# Side-chain replacements in a minibinder against 2-dehydropantoate 2-reductase

The target was bacterial 2-dehydropantoate 2-reductase.

Target sequence: MDCDPDFTTAAWRKLLVNALAGFMVLSGRRSAMFRRDDVAALSRRYVAECLAVARAEGARLDDDVVDEVVRLVRSAPQDMGTSMLADRAAHRPLEWDLRNGVIVRKARAHGLATPISDVLVPLLAAASDGPG

Starting binder sequence: GPDDADYVNLSFDFDPGPDAELVFEYENDDYVVRIYRSSDGTYWPQLYVRKDRDQADYIDFWFALVTRLDRFPDRDPEEVYNEVADEVLGRR

Structure prediction before any mutation:
Amino acid sequence: MDCDPDFTTAAWRKLLVNALAGFMVLSGRRSAMFRRDDVAALSRRYVAECLAVARAEGARLDDDVVDEVVRLVRSAPQDMGTSMLADRAAHRPLEWDLRNGVIVRKARAHGLATPISDVLVPLLAAASDGPG
Amino acid sequence: GPDDADYVNLSFDFDPGPDAELVFEYENDDYVVRIYRSSDGTYWPQLYVRKDRDQADYIDFWFALVTRLDRFPDRDPEEVYNEVADEVLGRR
């Protein structure tokens, strides 16, 4: 009963936003970083990569969700953070595995390439588990 | 309340900045909504929903709310909340 396509679509739409928030954890910067054109371009590539996985998992999201998600983070308050950024600052474990990690595992199950996640996820794991 | 294990934070990964001010809060049997005004004058909604509710409608509500607050930053956030809640959920 948990395979409702409407729920799957909504959950993946939320996950695209949360996964992109991982960029703030690596940079140590708040949401203003997304207003940089180079970060926005990288973000579009990353969200597009994640969208392919979402579709393979049954989410009914069209291509315009990429710009929707990137616009959302670029228009957010400049000093907005993320819970993982706060956890990093407090030296608490990061929940990257439930976000960025799950996307990679699903991609592998579907044979999909994740070139941006291949960089992002090991760095998030290192940020979570290393001395700070 | 939204600190209970019975709630899911549908806006979890984007928290208001350290200087953000809570300017609107509403709670009913299904959810808690909070709208913050950040130091640059922009608004950001937080939404917490009871775990046993159908989350899809509330995720749609959150996206509609954050989008409307962004498009109309000069409007009263309570009025924006009421409009979006009526349009998406059929209630406040």
């Amino acid at each position: 009963m948990d395979c409702d396509p409407d729920f799957t679509t909504a959950a993946w739409r939320k996950l695209l936003v949360n996964a992109l928030a991982g960029f703030m954890v690596l940079s140590g910067r708040r949401s203003a970083m997304f207003r940089r054109d180079d970060v926005a371009a990288l973000s579009r590539r990353y969200v597009a990569e994640c969208l392919a996985v979402a579709r393979a998992e049954g989410a009914r999201l069209d291509d315009d969700v990429v710009d929707e998600v990137v616009r959302l983070v670029r228009s957010a308050p400049q000093d907005m953070g993320t819970s993982m950024l706060a956890d990093r600052a407090a030296h608490r474990p990061l929940e990257w595995d439930l976000r960025n990690g799950v996307i990679v595992r699903k991609a592998r199950a579907h044979g999909l390439a994740t070139p941006i996640s291949d960089v992002l996820v090991p760095l998030l794991a290192a940020a979570s588990d290393g001395p700070g | 309340g939204p600190d209970d294990a019975d709630y899911v934070n549908l806006s979890f990964d984007f928290d208001p900045g350290p200087d953000a001010e809570l300017v609107f809060e509403y709670e009913n049997d299904d959810y808690v909504v909070r709208i913050y005004r950040s130091s640059d004058g922009t608004y950001w909604p937080q939404l917490y929903v009871r775990k046993d509710r159908d989350q899809a409608d509330y995720i749609d509500f959150w996206f509609a709310l954050v989008t409307r607050l962004d498009r109309f930053p000069d409007r009263d956030p309570e009025e924006v909340y009421n409009e979006v809640a009526d349009e998406v959920l059929g209630r406040r």

All structures and effects on binding were computed, not measured.

## Around the target's P77–S83 loop

The first variant carried G17V, at a binder loop glycine that only grazed the target's D79 and M80. It was predicted to be deleterious, and the parent sequence was kept. No reliable pose emerged, but valine may restrict a loop that needs glycine's flexibility.

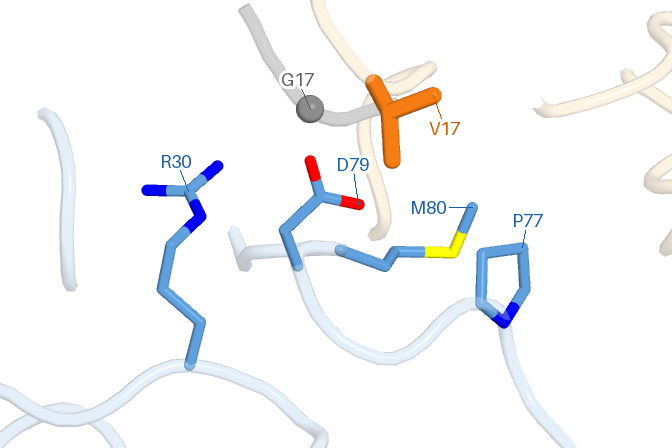
G17V near target R30, P77, D79 and M80, with the old side chain gray, the new one orange and target residues blue. The close-ups each come from a single predicted structure, whose polar contacts are dashed; a bond that most other predictions lack is treated as absent in the text.

In the binder's third strand, S38L replaced a serine resting against the target's P77. The calculation disfavored it, and serine stayed. The complex could not be modelled with confidence, so crowding of the proline by leucine is only a possible explanation.

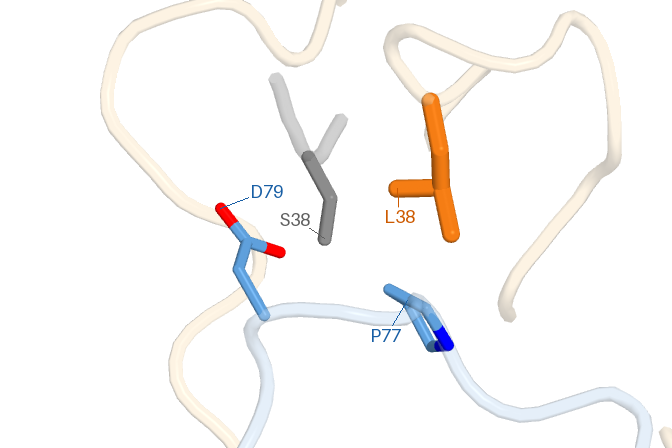
S38L beside target P77 and D79.

D15E lengthened a binder loop residue whose backbone hydrogen-bonded to that of the target's G81. This variant was strongly favored and became the parent sequence. E15 kept the bond and also lay against target S83, while the binder's F14 gained contacts with target L20 and F34. The extra methylene may have let the loop settle with F14 deeper among hydrophobic side chains.

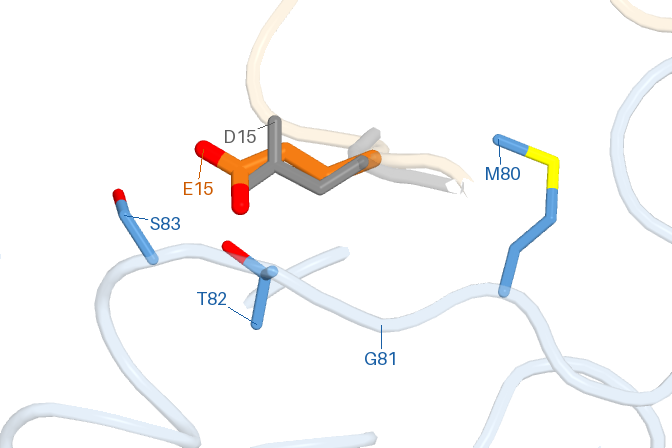
D15E with target M80, G81, T82 and S83.

## The target's R13–N18 helix segment and D79

F63L replaced a ring on the binder's first helix that touched the target's R13 and V17. It was predicted to be strongly deleterious and was dropped. No dependable pose was obtained, though leucine plausibly covered too little of the target helix.

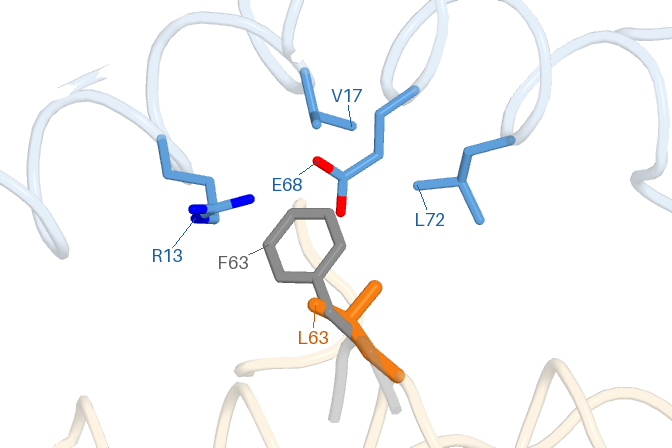
F63L among target R13, V17, E68 and L72.

The binder's loop residue D19 made only marginal contact with the target's D79. Its replacement, D19S, was predicted to be beneficial and was carried forward. Serine hydrogen-bonded to D79 through both backbone and side chain, and the binder's P18 gained packing against target R30 and D79. Exchanging a negative charge for a hydroxyl probably turned repulsion into attraction.

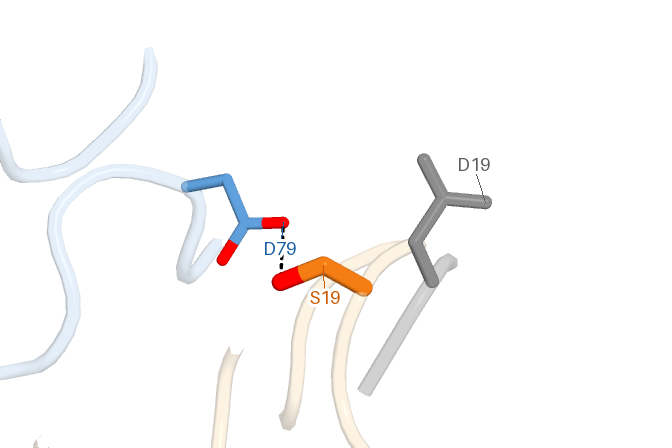
D19S next to target D79.

F63W enlarged the binder ring that now contacted the target's R13, K14, V17 and L72. The calculation disfavored this variant, leaving the parent sequence unchanged. Tryptophan reached target V69 but lost K14, suggesting that the larger ring had to sit differently.

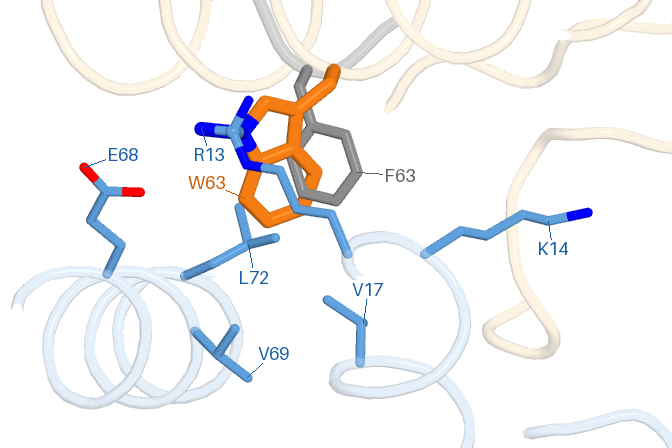
F63W with target R13, K14, V17, E68, V69 and L72.

F63Y added a hydroxyl to the same phenylalanine, starting from the same contacts. It was predicted to be deleterious, so F63 remained. Tyrosine touched target R13 and E68, giving up K14, V17 and L72. Elsewhere, the binder's N9 and D13 gained backbone hydrogen bonds, while its D70 lost the bond to target S75. The hydroxyl, costly to bury, may have drawn the ring away from its hydrophobic partners.

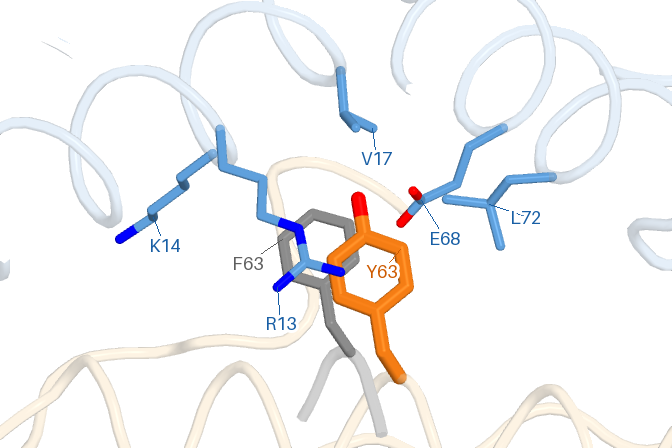
F63Y with target R13, K14, V17, E68 and L72.

In the binder loop, F12P replaced a phenylalanine lying against the target's K14 and N18. The calculation favored it, and it entered the parent sequence. Proline rested on target V17, the backbones of binder N9 and L10 hydrogen-bonded to target K14, and binder F14 reached target S31. Proline restricts backbone rotation and may have held the loop in a suitable shape, while removing the large ring may have freed K14.

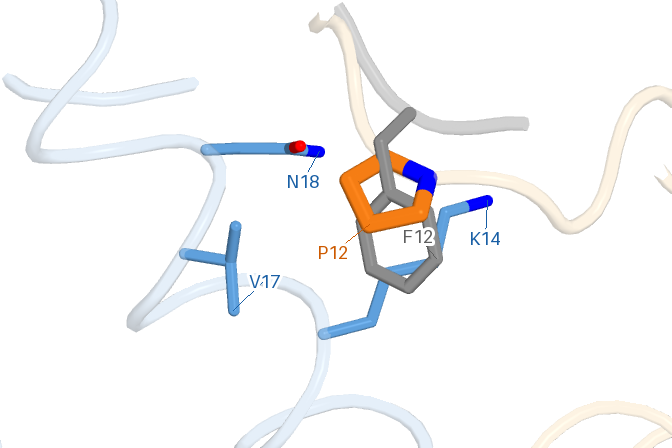
F12P beside target K14, V17 and N18.

## Polar contacts across the interface

D40E extended a binder loop aspartate that hydrogen-bonded to the backbone of the target's Q78. The predicted effect was neutral, and it was not adopted. Glutamate kept that bond, packed against Q78 and formed a salt bridge with target R35. Meanwhile, binder D13 traded packing on target N18 for added contacts with T82 and S83. The cost of desolvating and ordering a longer charged side chain may have offset the gains.

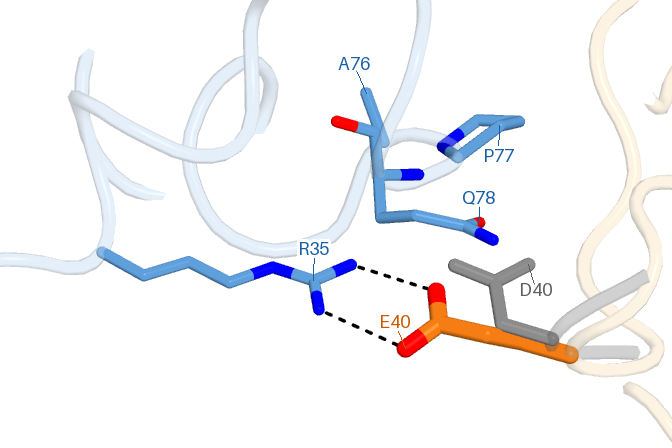
D40E with target R35, A76, P77 and Q78.

N9D put a charge on the binder's first strand, where the backbone hydrogen-bonded to the target's K14. It was predicted to be neutral, and N9 was retained. The bond persisted, and binder D13 shifted its contacts as in the preceding variant. An interaction made through the main chain probably depended little on which of these similar side chains was present.

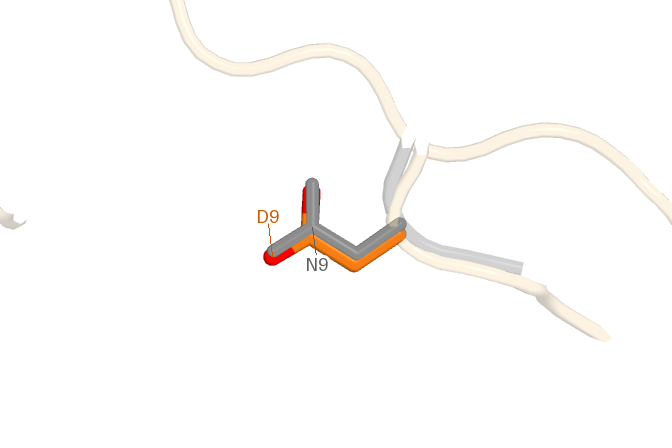
N9D, with no target residue near enough to be drawn.

D13A/T42V/D70Q combined replacements in the binder's loop, fourth strand and first helix. D13 had a salt bridge to target R99, packing with N18 and backbone bonds to N18 and T82. T42 touched target P77, and D70 hydrogen-bonded to target S75. The combination was neutral in the calculation and was set aside. A13 lost the salt bridge but kept its backbone bonds and added one to target S83. V42 covered target A76 and P77, while Q70 bonded to the backbone of target L72 and lay against S75. Gains and losses may have cancelled, but the individual effects could not be separated.

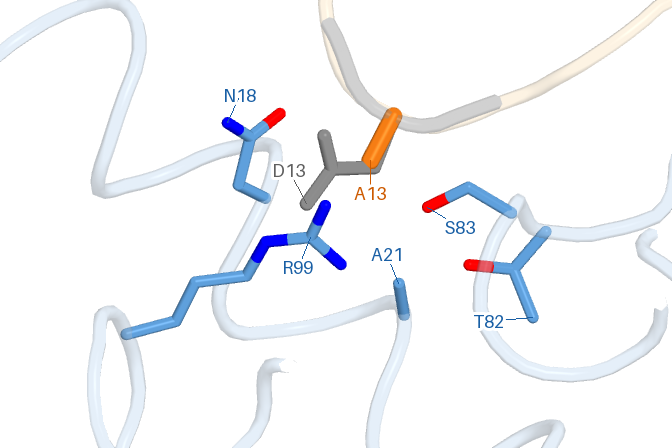
D13A with target N18, A21, T82, S83 and R99.

E15N shortened and neutralized the binder glutamate that lay against target T82 and S83 and shared a backbone bond with G81. The calculation strongly disfavored it, so E15 stayed. There was no trustworthy pose to inspect. Since both aspartate and asparagine fared far worse than glutamate, side-chain length probably mattered, and negative charge alone was evidently insufficient.

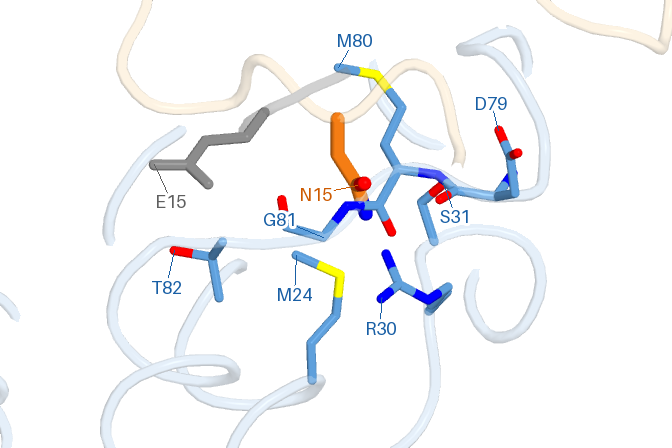
E15N laid onto the parent's pose, with target M24, R30, S31, D79, M80, G81 and T82.

## The binder's first helix and the loop beside target Q78

D70V replaced the binder aspartate that hydrogen-bonded to the target's S75. This variant was predicted to be neutral and was not kept. Valine packed against S75 instead, and binder D13 again moved its contacts from target N18 toward T82 and S83. Nonpolar contact apparently made up for a dispensable hydrogen bond.

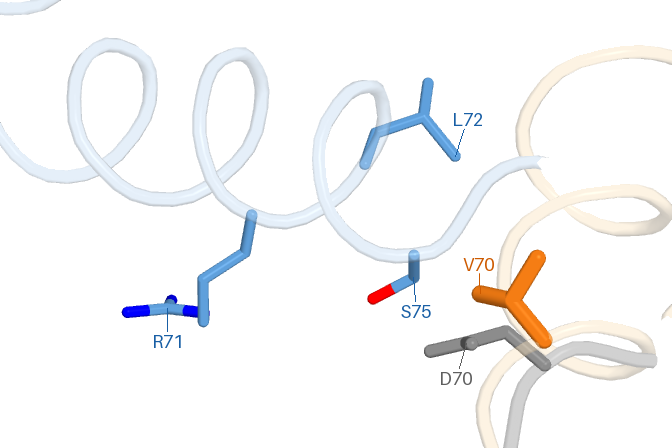
D70V near target R71, L72 and S75.

Early in the same helix, A56N enlarged an alanine nestled against the target's D6 and F7. It was disfavored by the calculation, and alanine was retained. Asparagine touched only F7, suggesting that a larger, polar group fitted poorly where the helices approached each other.

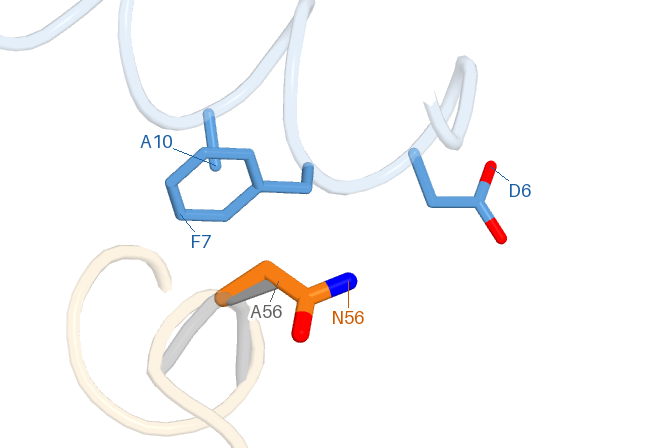
A56N with target D6, F7 and A10.

D57L/D60N/D70Q removed three negative charges from that binder helix. D57 had no persistent target contact, D60 only brushed target A10 and R13, and D70 hydrogen-bonded to target S75. Predicted to be beneficial, the combination became the parent sequence. L57 still lacked a steady partner and N60 remained marginal. Q70 bonded to the backbone of target L72 and rested on S75, and binder I59 gained contact with target K14. Reduced charge repulsion or a more stable helix could explain the result. No single replacement can take the credit, particularly as Q70 had made the same contacts in a neutral combination.

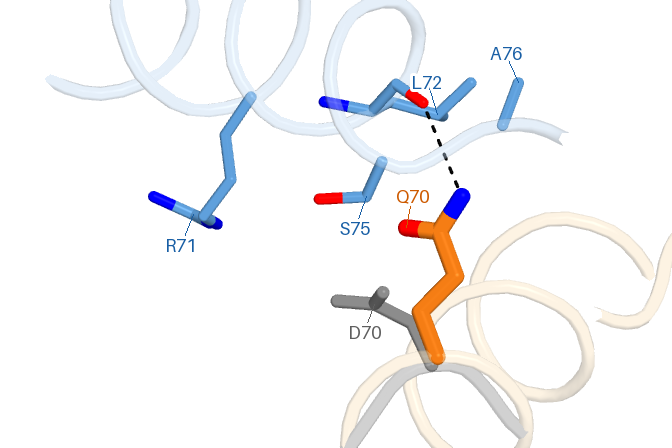
D70Q with target R71, L72, S75 and A76.

D40F replaced the binder aspartate that now paired with target R35 as well as bonding to the Q78 backbone. The calculation found it neutral, and D40 stayed. Phenylalanine lost both polar interactions and lay against target Q78 and D79, so packing may have compensated.

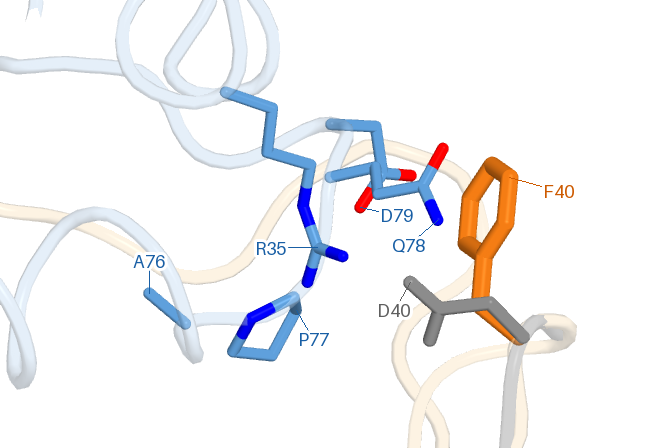
D40F with target R35, A76, P77, Q78 and D79.

## The interface as a whole

The best design carried F12P/D15E/D19S/D57L/D60N/D70Q. It was strongly favored over the start by the calculation, and its interface was modelled with confidence.

Final binder sequence: GPDDADYVNLSPDFEPGPSAELVFEYENDDYVVRIYRSSDGTYWPQLYVRKDRDQALYINFWFALVTRLQRFPDRDPEEVYNEVADEVLGRR

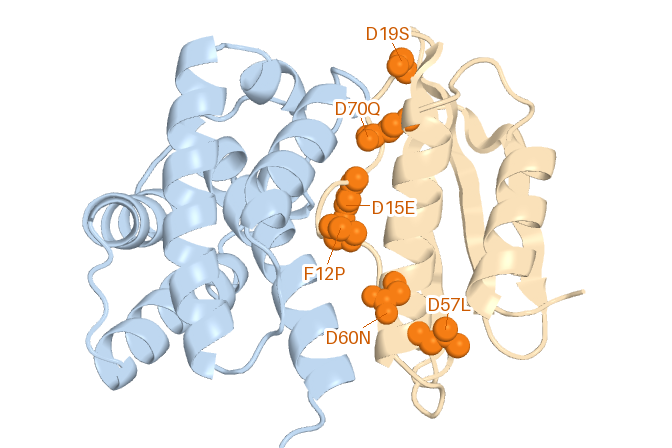
The final complex, with the target pale blue, the binder pale orange and side chains that differ from the start as orange spheres.

The predictions favored a binder loop that seats F14 among the target's V17, A21, M24, F34, V73 and M80, secured by backbone hydrogen bonds to N18, G81 and T82. In that loop they preferred proline at 12, the reach of glutamate at 15, glycine over valine at 17, and a small hydrogen-bond donor at 19, facing target D79.

On the binder helix, they favored phenylalanine at 63 over leucine, tryptophan or tyrosine, alanine over asparagine at 56, and uncharged residues at 57, 60 and 70 as a set. The binder's W44, W62 and V66 covered target L72 in the model but were never varied. Binder positions 9, 40 and 70 tolerated the single replacements tried, and even an added salt bridge at 40 brought no predicted gain. The calculations argued against extra bulk at binder positions 17, 38 and 56, and most strongly against a shorter side chain at 15 or the loss of the aromatic ring at 63.